The target is a DUF5348 domain-containing protein from Paenibacillus.

Target sequence: MKDKIKAALIKLEPELKRVAKLIEEGENDGIYDREDPDAQYLRSMFNVISEDLSKTRRYIRQLSAPLVAEETIYKRPDGRYGSRTSYYTSGAAIEYLFTDSWGDQVWVYSHIEHNGEDYYIVNNPKLSLEGLRVRVKRLPMWD

Starting minibinder sequence: RYYRYRFYRKRVGKEVHKLLEKNGFEVRQVYFHKDKPYDILFSVRDRKTGKLIDALVYLKDGIKVYVYDPDDGKLVEKIL

All the structures and effects on binding described here come from computer predictions, not from measurements at the bench.

We begin with Val30Ile + Ile53Trp + Asp54Glu, on the binder's first and third strands. Val30 rests against the target's Met141 and Trp142, Ile53 grazes its Tyr87, and Asp54 forms a salt bridge with its Arg80 and a hydrogen bond to Tyr87. This design is predicted to bind worse than the starting sequence, which remains the current lead. No reliable binding arrangement emerges. The longer glutamate may upset the polar contacts, but we cannot single out one replacement.

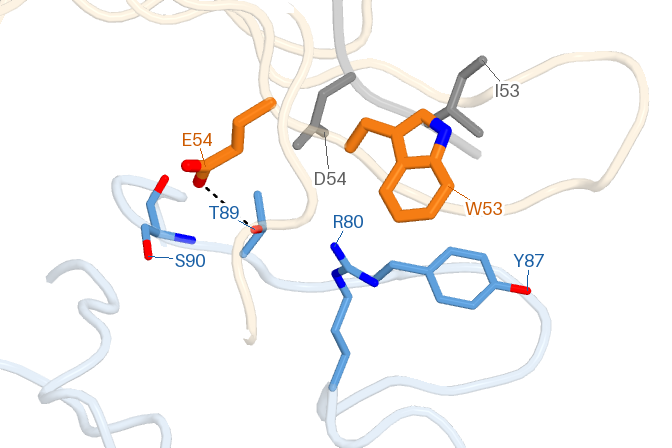
Asp54Glu + Ile53Trp near target Arg80 and Tyr87, with old side chains in gray, new ones in orange and target residues in blue. Only one of the repeated predictions is pictured each time, with dashes for its possible hydrogen bonds; only those that persist from model to model count as bonds in the text.

Tyr3Phe removes a hydroxyl from the binder's first helix, where the tyrosine lies against target Glu27, Arg43 and Asn47. Predicted binding is about the same, and the replacement is not kept. Phenylalanine still meets Glu27 and Asn47, suggesting that the hydroxyl and the Arg43 contact add little.

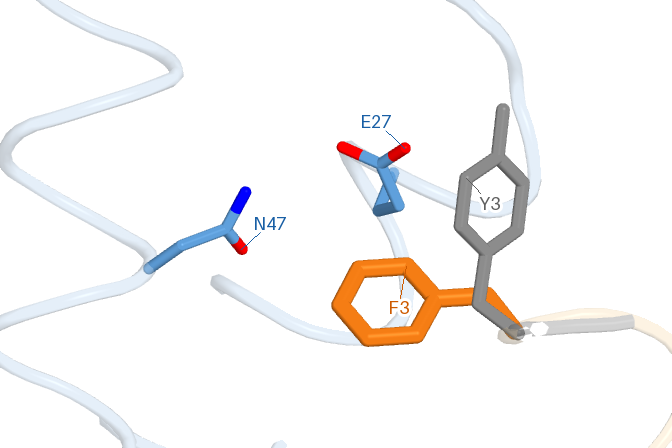
Tyr3Phe beside target Glu27 and Asn47, with the old binder overlaid on the new pose.

On the same helix comes Arg6Lys + Phe7Ala + Lys14Tyr. Arg6 hydrogen-bonds to target Ser50 and pairs with Glu51, Phe7 contacts target Glu24 and Glu27, and Lys14 leans on target Trp142. The combination is predicted to bind worse and is dropped. Its placement on the target is uncertain, so there are no new contacts to explain the loss.

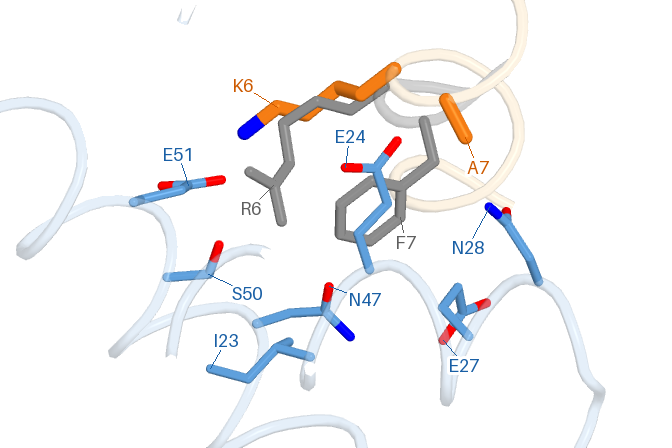
Phe7Ala + Arg6Lys among target Glu24, Glu27, Ser50 and Glu51.

Arg4Ala shortens a helix residue that forms a salt bridge with target Glu27 but also sits near the positive target Arg43. We see no real change in predicted binding, so the current lead stands. Alanine only brushes Glu27. Perhaps losing an attraction and a repulsion together evens out.

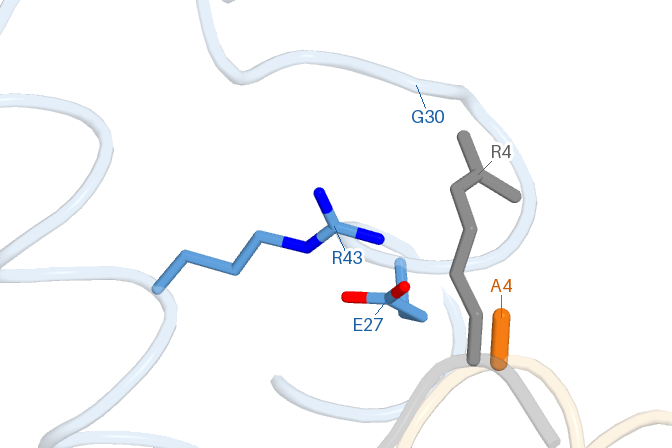
Arg4Ala with target Glu27, Gly30 and Arg43.

In the loop after the binder's first strand, Phe32Leu replaces a ring that touches target Trp142. The design is predicted to bind about as well and is set aside. Leucine makes no consistent contact with the target, so this ring appears dispensable.

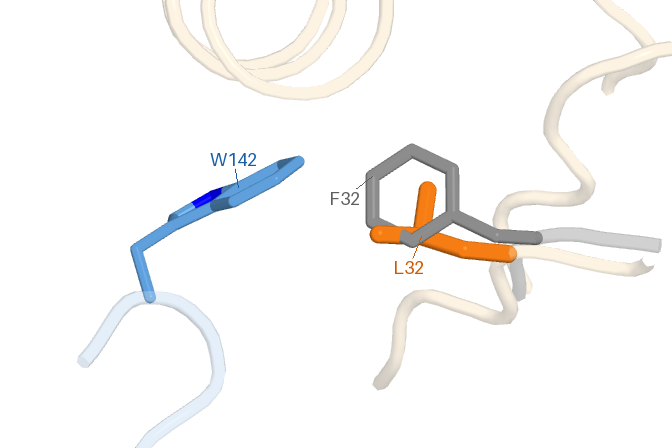
Phe32Leu next to target Trp142.

Now consider Tyr3Glu + Arg6Ala + Gln29Tyr. From the helix, Tyr3 contacts target Glu27, Arg43 and Asn47, and Arg6 engages target Ser50 and Glu51. Gln29, on the first strand, just reaches target Met141. This design is predicted to bind far worse, and we leave it behind. It cannot be placed with confidence. Adding negative charge near Glu27 while removing a salt bridge could be costly, although the three effects are not separated.

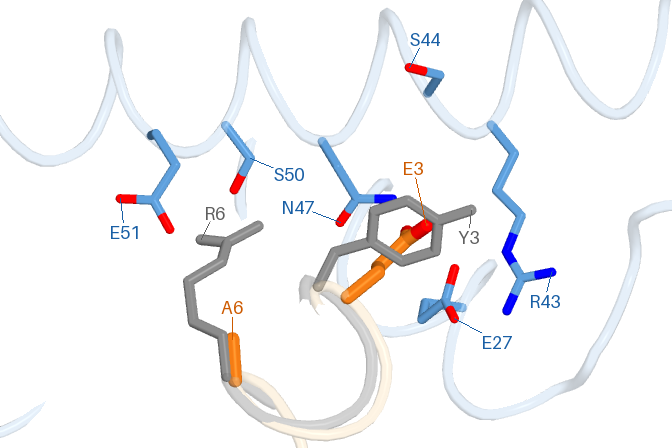
Tyr3Glu + Arg6Ala, overlaid on the earlier pose, near target Glu27, Arg43, Asn47, Ser50 and Glu51.

Phe32Met puts a flexible side chain where the loop's ring meets target Trp142. Predicted binding stays level, and the current lead is unchanged. Methionine keeps the tryptophan contact, and binder His33 gains one with target Gly91. With phenylalanine, leucine and methionine faring alike, the position seems tolerant of hydrophobic shape.

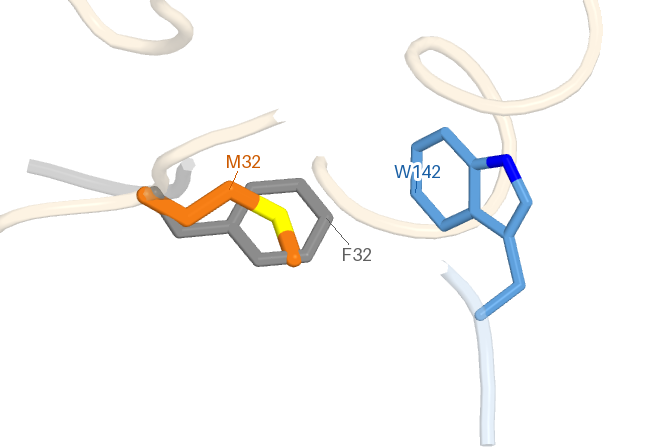
Phe32Met alongside target Trp142.

Back on the helix, Phe7Arg replaces the ring lying against target Glu24 and Glu27. This design is predicted to bind far better and becomes the current lead. The arginine itself only skims target Asn28, but the whole binder shifts. Its Asp71 now rests on target Pro77, close to the like-charged Asp78, while its Tyr3 leaves target Asn47 and its Arg4 loses the salt bridge to target Glu27. A positive residue plausibly suits this acidic patch better than a ring. However, Arg7 forms no salt bridge, so the gain may come from the repositioning.

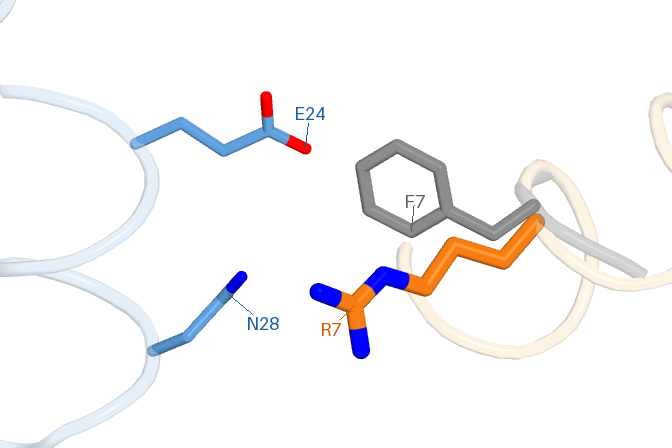
Phe7Arg near target Glu24 and Asn28, with the old binder overlaid on the new pose.

Gly13Ala adds a methyl group where the helix lightly touches target Trp142. The prediction is for much the same binding, so glycine stays. Alanine settles against the tryptophan and binder His33 gains contact with target Ser90, but binder Phe32 lets go of Trp142. These changes may offset one another.

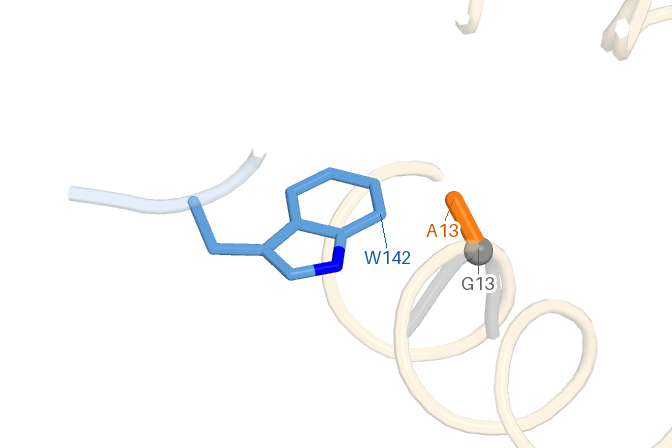
Gly13Ala beside target Trp142, with the old binder superimposed on the new pose.

On the third strand, Ile53Leu moves the branch point of a residue in marginal contact with target Tyr87. The result is predicted to bind better, and the replacement joins Phe7Arg in the current lead. Leucine's own contact is just as faint, but binder Asp71 gains a salt bridge to target Arg76. A small adjustment in how the strand sits may be responsible.

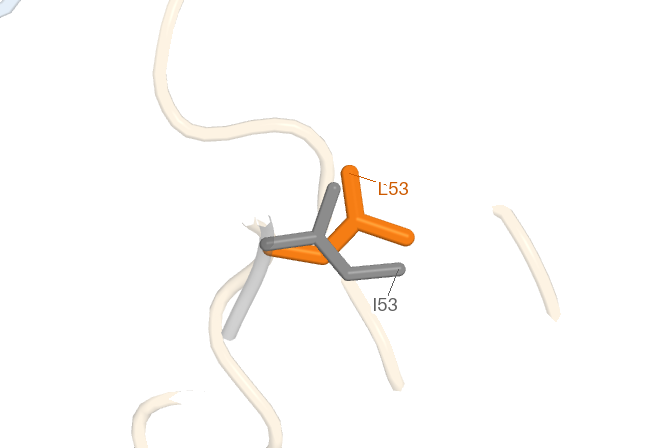
Ile53Leu, with no target residue close enough to be drawn.

His33Ile alters a loop residue that lies against target Thr89 and hydrogen-bonds to the backbone of Ser90. Predicted binding is worse, so we retain histidine. Isoleucine finds no lasting contact, probably because its hydrocarbon side chain cannot supply that hydrogen bond.

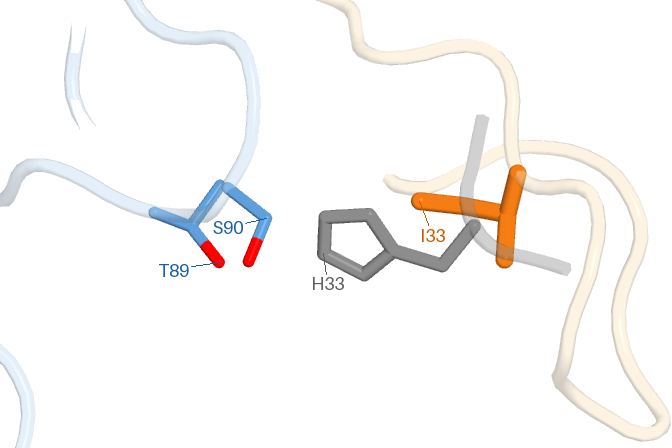
His33Ile with target Thr89 and Ser90.

Next is His17Val + Lys22Glu + Leu41Met. On the helix, His17 touches target Met141 and hydrogen-bonds to Trp142, while Lys22 has no regular partner on the target. On the second strand, Leu41 grazes target Arg80, Tyr87 and Thr89. The design is predicted to bind better, and all three replacements enter the current lead.

Val17 keeps only light contacts and Glu22 has no steady ones, but Met41 now nestles against Tyr87. Elsewhere in the binder, Ser43 gains a hydrogen bond to that tyrosine, Phe42 reaches target Met141 and His33 presses on target Ser90, while Phe32 loses Trp142. A closer fit around Tyr87 is a reasonable explanation, though no replacement can take the credit alone.

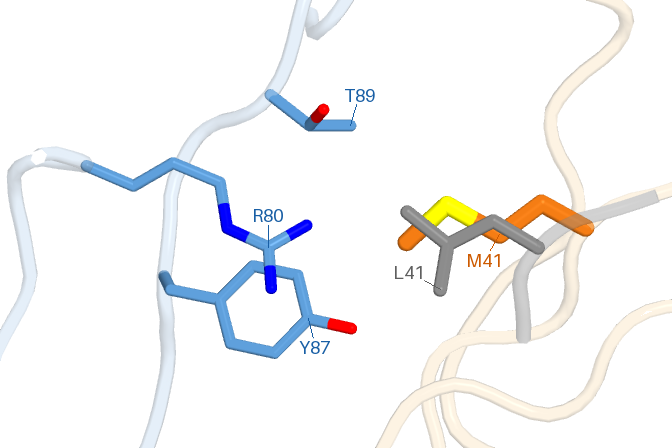
Leu41Met among target Arg80, Tyr87 and Thr89.

Leu52Met changes a third-strand residue that lies across target Thr85, Ser86 and Tyr87. Binding is predicted to be essentially unchanged, and leucine remains. Methionine covers the same residues, which apparently suffices even though binder Ser43 loses its hydrogen bond to Tyr87.

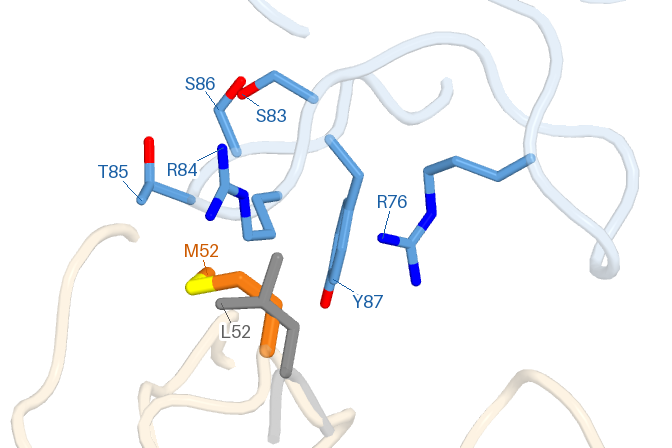
Leu52Met facing target Thr85, Ser86 and Tyr87.

With Met41Tyr, a ring replaces the second-strand methionine that sits against target Tyr87. The design is predicted to bind far worse and is discarded. The new tyrosine hydrogen-bonds to target Arg80 and Tyr87 and touches Thr89, which looks attractive locally. Yet binder Phe42 loses target Met141, and binder Asp71 loses target Pro77. The rigid ring may win its contacts at the expense of the wider fit.

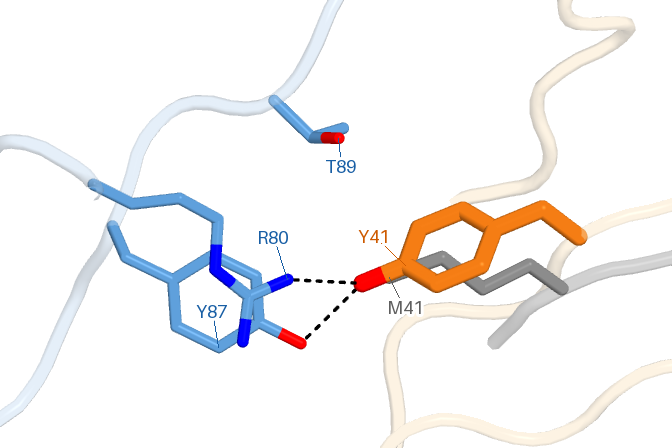
Met41Tyr with target Arg80, Tyr87 and Thr89.

Asp71Ala trims a binder loop residue that rests on target Pro77 and carries a negative charge near target Asp78. Predicted binding is far worse, so aspartate stays. Alanine merely brushes Asp78 and no longer reaches the proline. What aspartate contributes here seems to outweigh any repulsion.

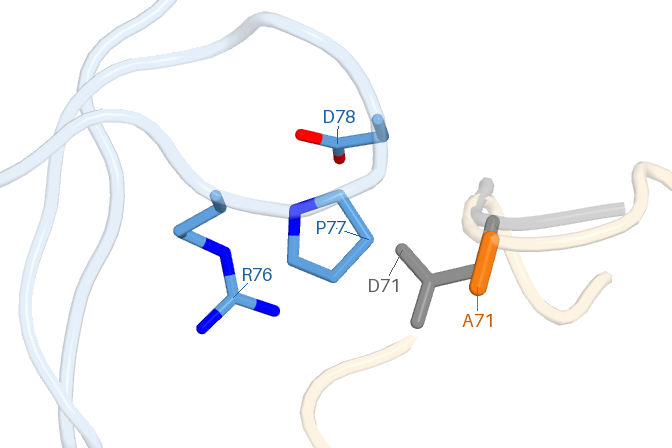
Asp71Ala near target Arg76, Pro77 and Asp78.

Tyr3Ile returns us to the helix, where the tyrosine now only skims target Asn28. This design is predicted to bind about as well as the current lead and is not adopted. Isoleucine makes the same faint contact, consistent with a position at the fringe of the interface.

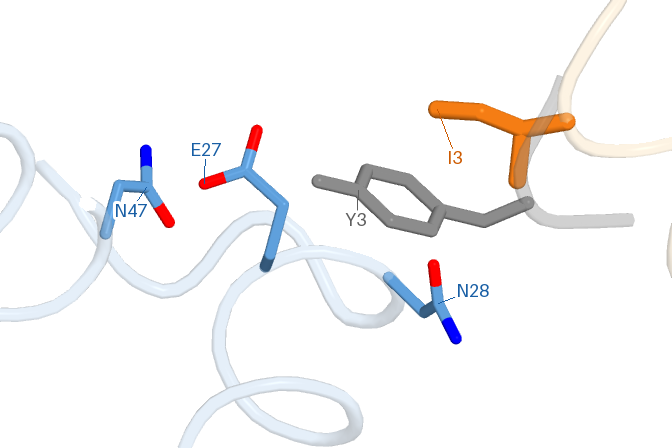
Tyr3Ile near target Glu27, Asn28 and Asn47.

Leu52Phe enlarges the strand residue spanning target Thr85, Ser86 and Tyr87. Here the prediction is for far worse binding, and we keep leucine. Phenylalanine holds Thr85 and Tyr87 but trades Ser86 for target Arg84, and binder Ser43 loses its hydrogen bond. Since Leu52Met loses that bond without a clear penalty, the ring's bulk and shape are the likelier cause.

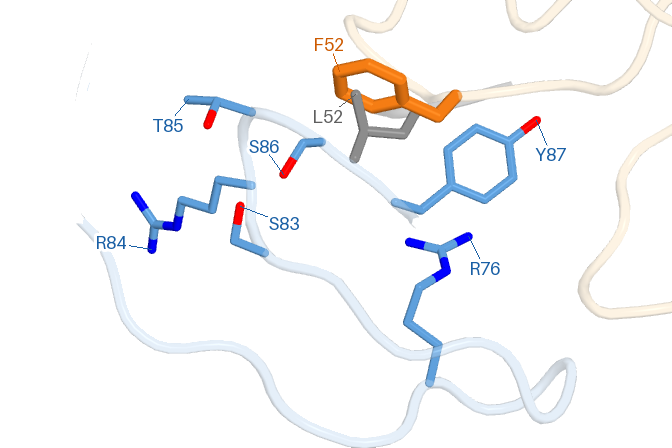
Leu52Phe facing target Arg84, Thr85, Ser86 and Tyr87.

Pro70Tyr replaces a loop proline that sits against target Asp78. The design is predicted to bind far worse, leaving the current lead in place. Tyrosine contacts target Arg80 instead, and the neighboring binder Asp71 comes off target Pro77. Proline's compact, constrained ring probably holds this loop in a shape that fits.

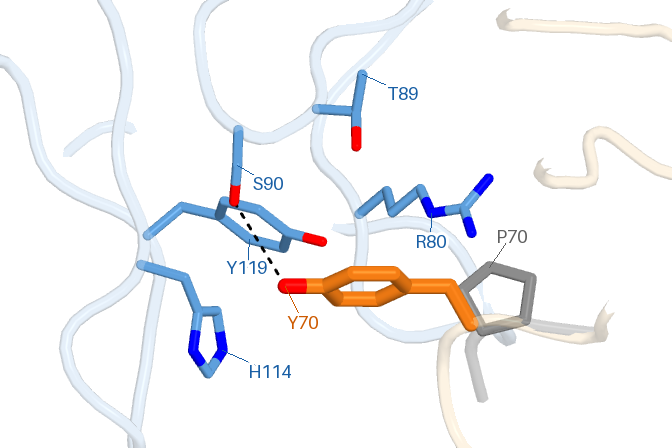
Pro70Tyr near target Arg80, Thr89 and Ser90, with the old binder overlaid on the new pose.

The best design overall therefore carries Phe7Arg + His17Val + Lys22Glu + Leu41Met + Ile53Leu. It is predicted to bind far better than the start, with a confidently modelled interface.

Final sequence: RYYRYRRYRKRVGKEVVKLLEENGFEVRQVYFHKDKPYDIMFSVRDRKTGKLLDALVYLKDGIKVYVYDPDDGKLVEKIL

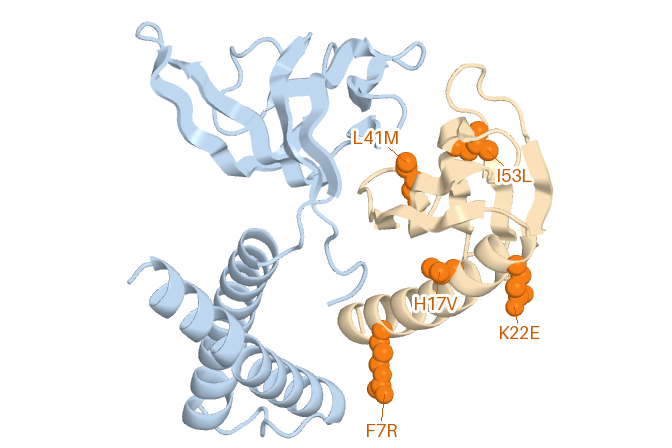
The whole final complex, with the target in pale blue, the binder in pale orange and side chains that differ from the start as orange spheres.

So what does this target want? The predictions favor a close fit around its Tyr87. The binder supplies non-aromatic hydrophobic side chains, methionine at 41 and leucine or methionine at 52, along with hydrogen bonds from Ser43, Asp54 and the backbone of Leu53. Asp54 also pairs with target Arg80. Nearby, binder Tyr31 covers target Thr89 and Ala92, while binder Arg28 and His33 hydrogen-bond to the target backbone at Thr85 and Ser90, respectively.

The target's Met141 and Trp142 are met by nonpolar surface from binder Val27, Val30 and Phe42, with Lys10 and Lys14 lying against the tryptophan. At target Pro77 and Asp78, the predictions favor keeping binder Pro70 and Asp71, as every design seen to lose the Pro77 contact is predicted to bind far worse. They also favor arginine over phenylalanine at binder position 7, while positions 3 and 32 tolerate the hydrophobic alternatives tried.

They argue against aromatic rings at binder positions 41, 52 and 70, against giving up the His33 hydrogen bond, and against trimming Asp71 merely to remove a like charge. A new local contact seems worth having only when the rest of the interface stays seated.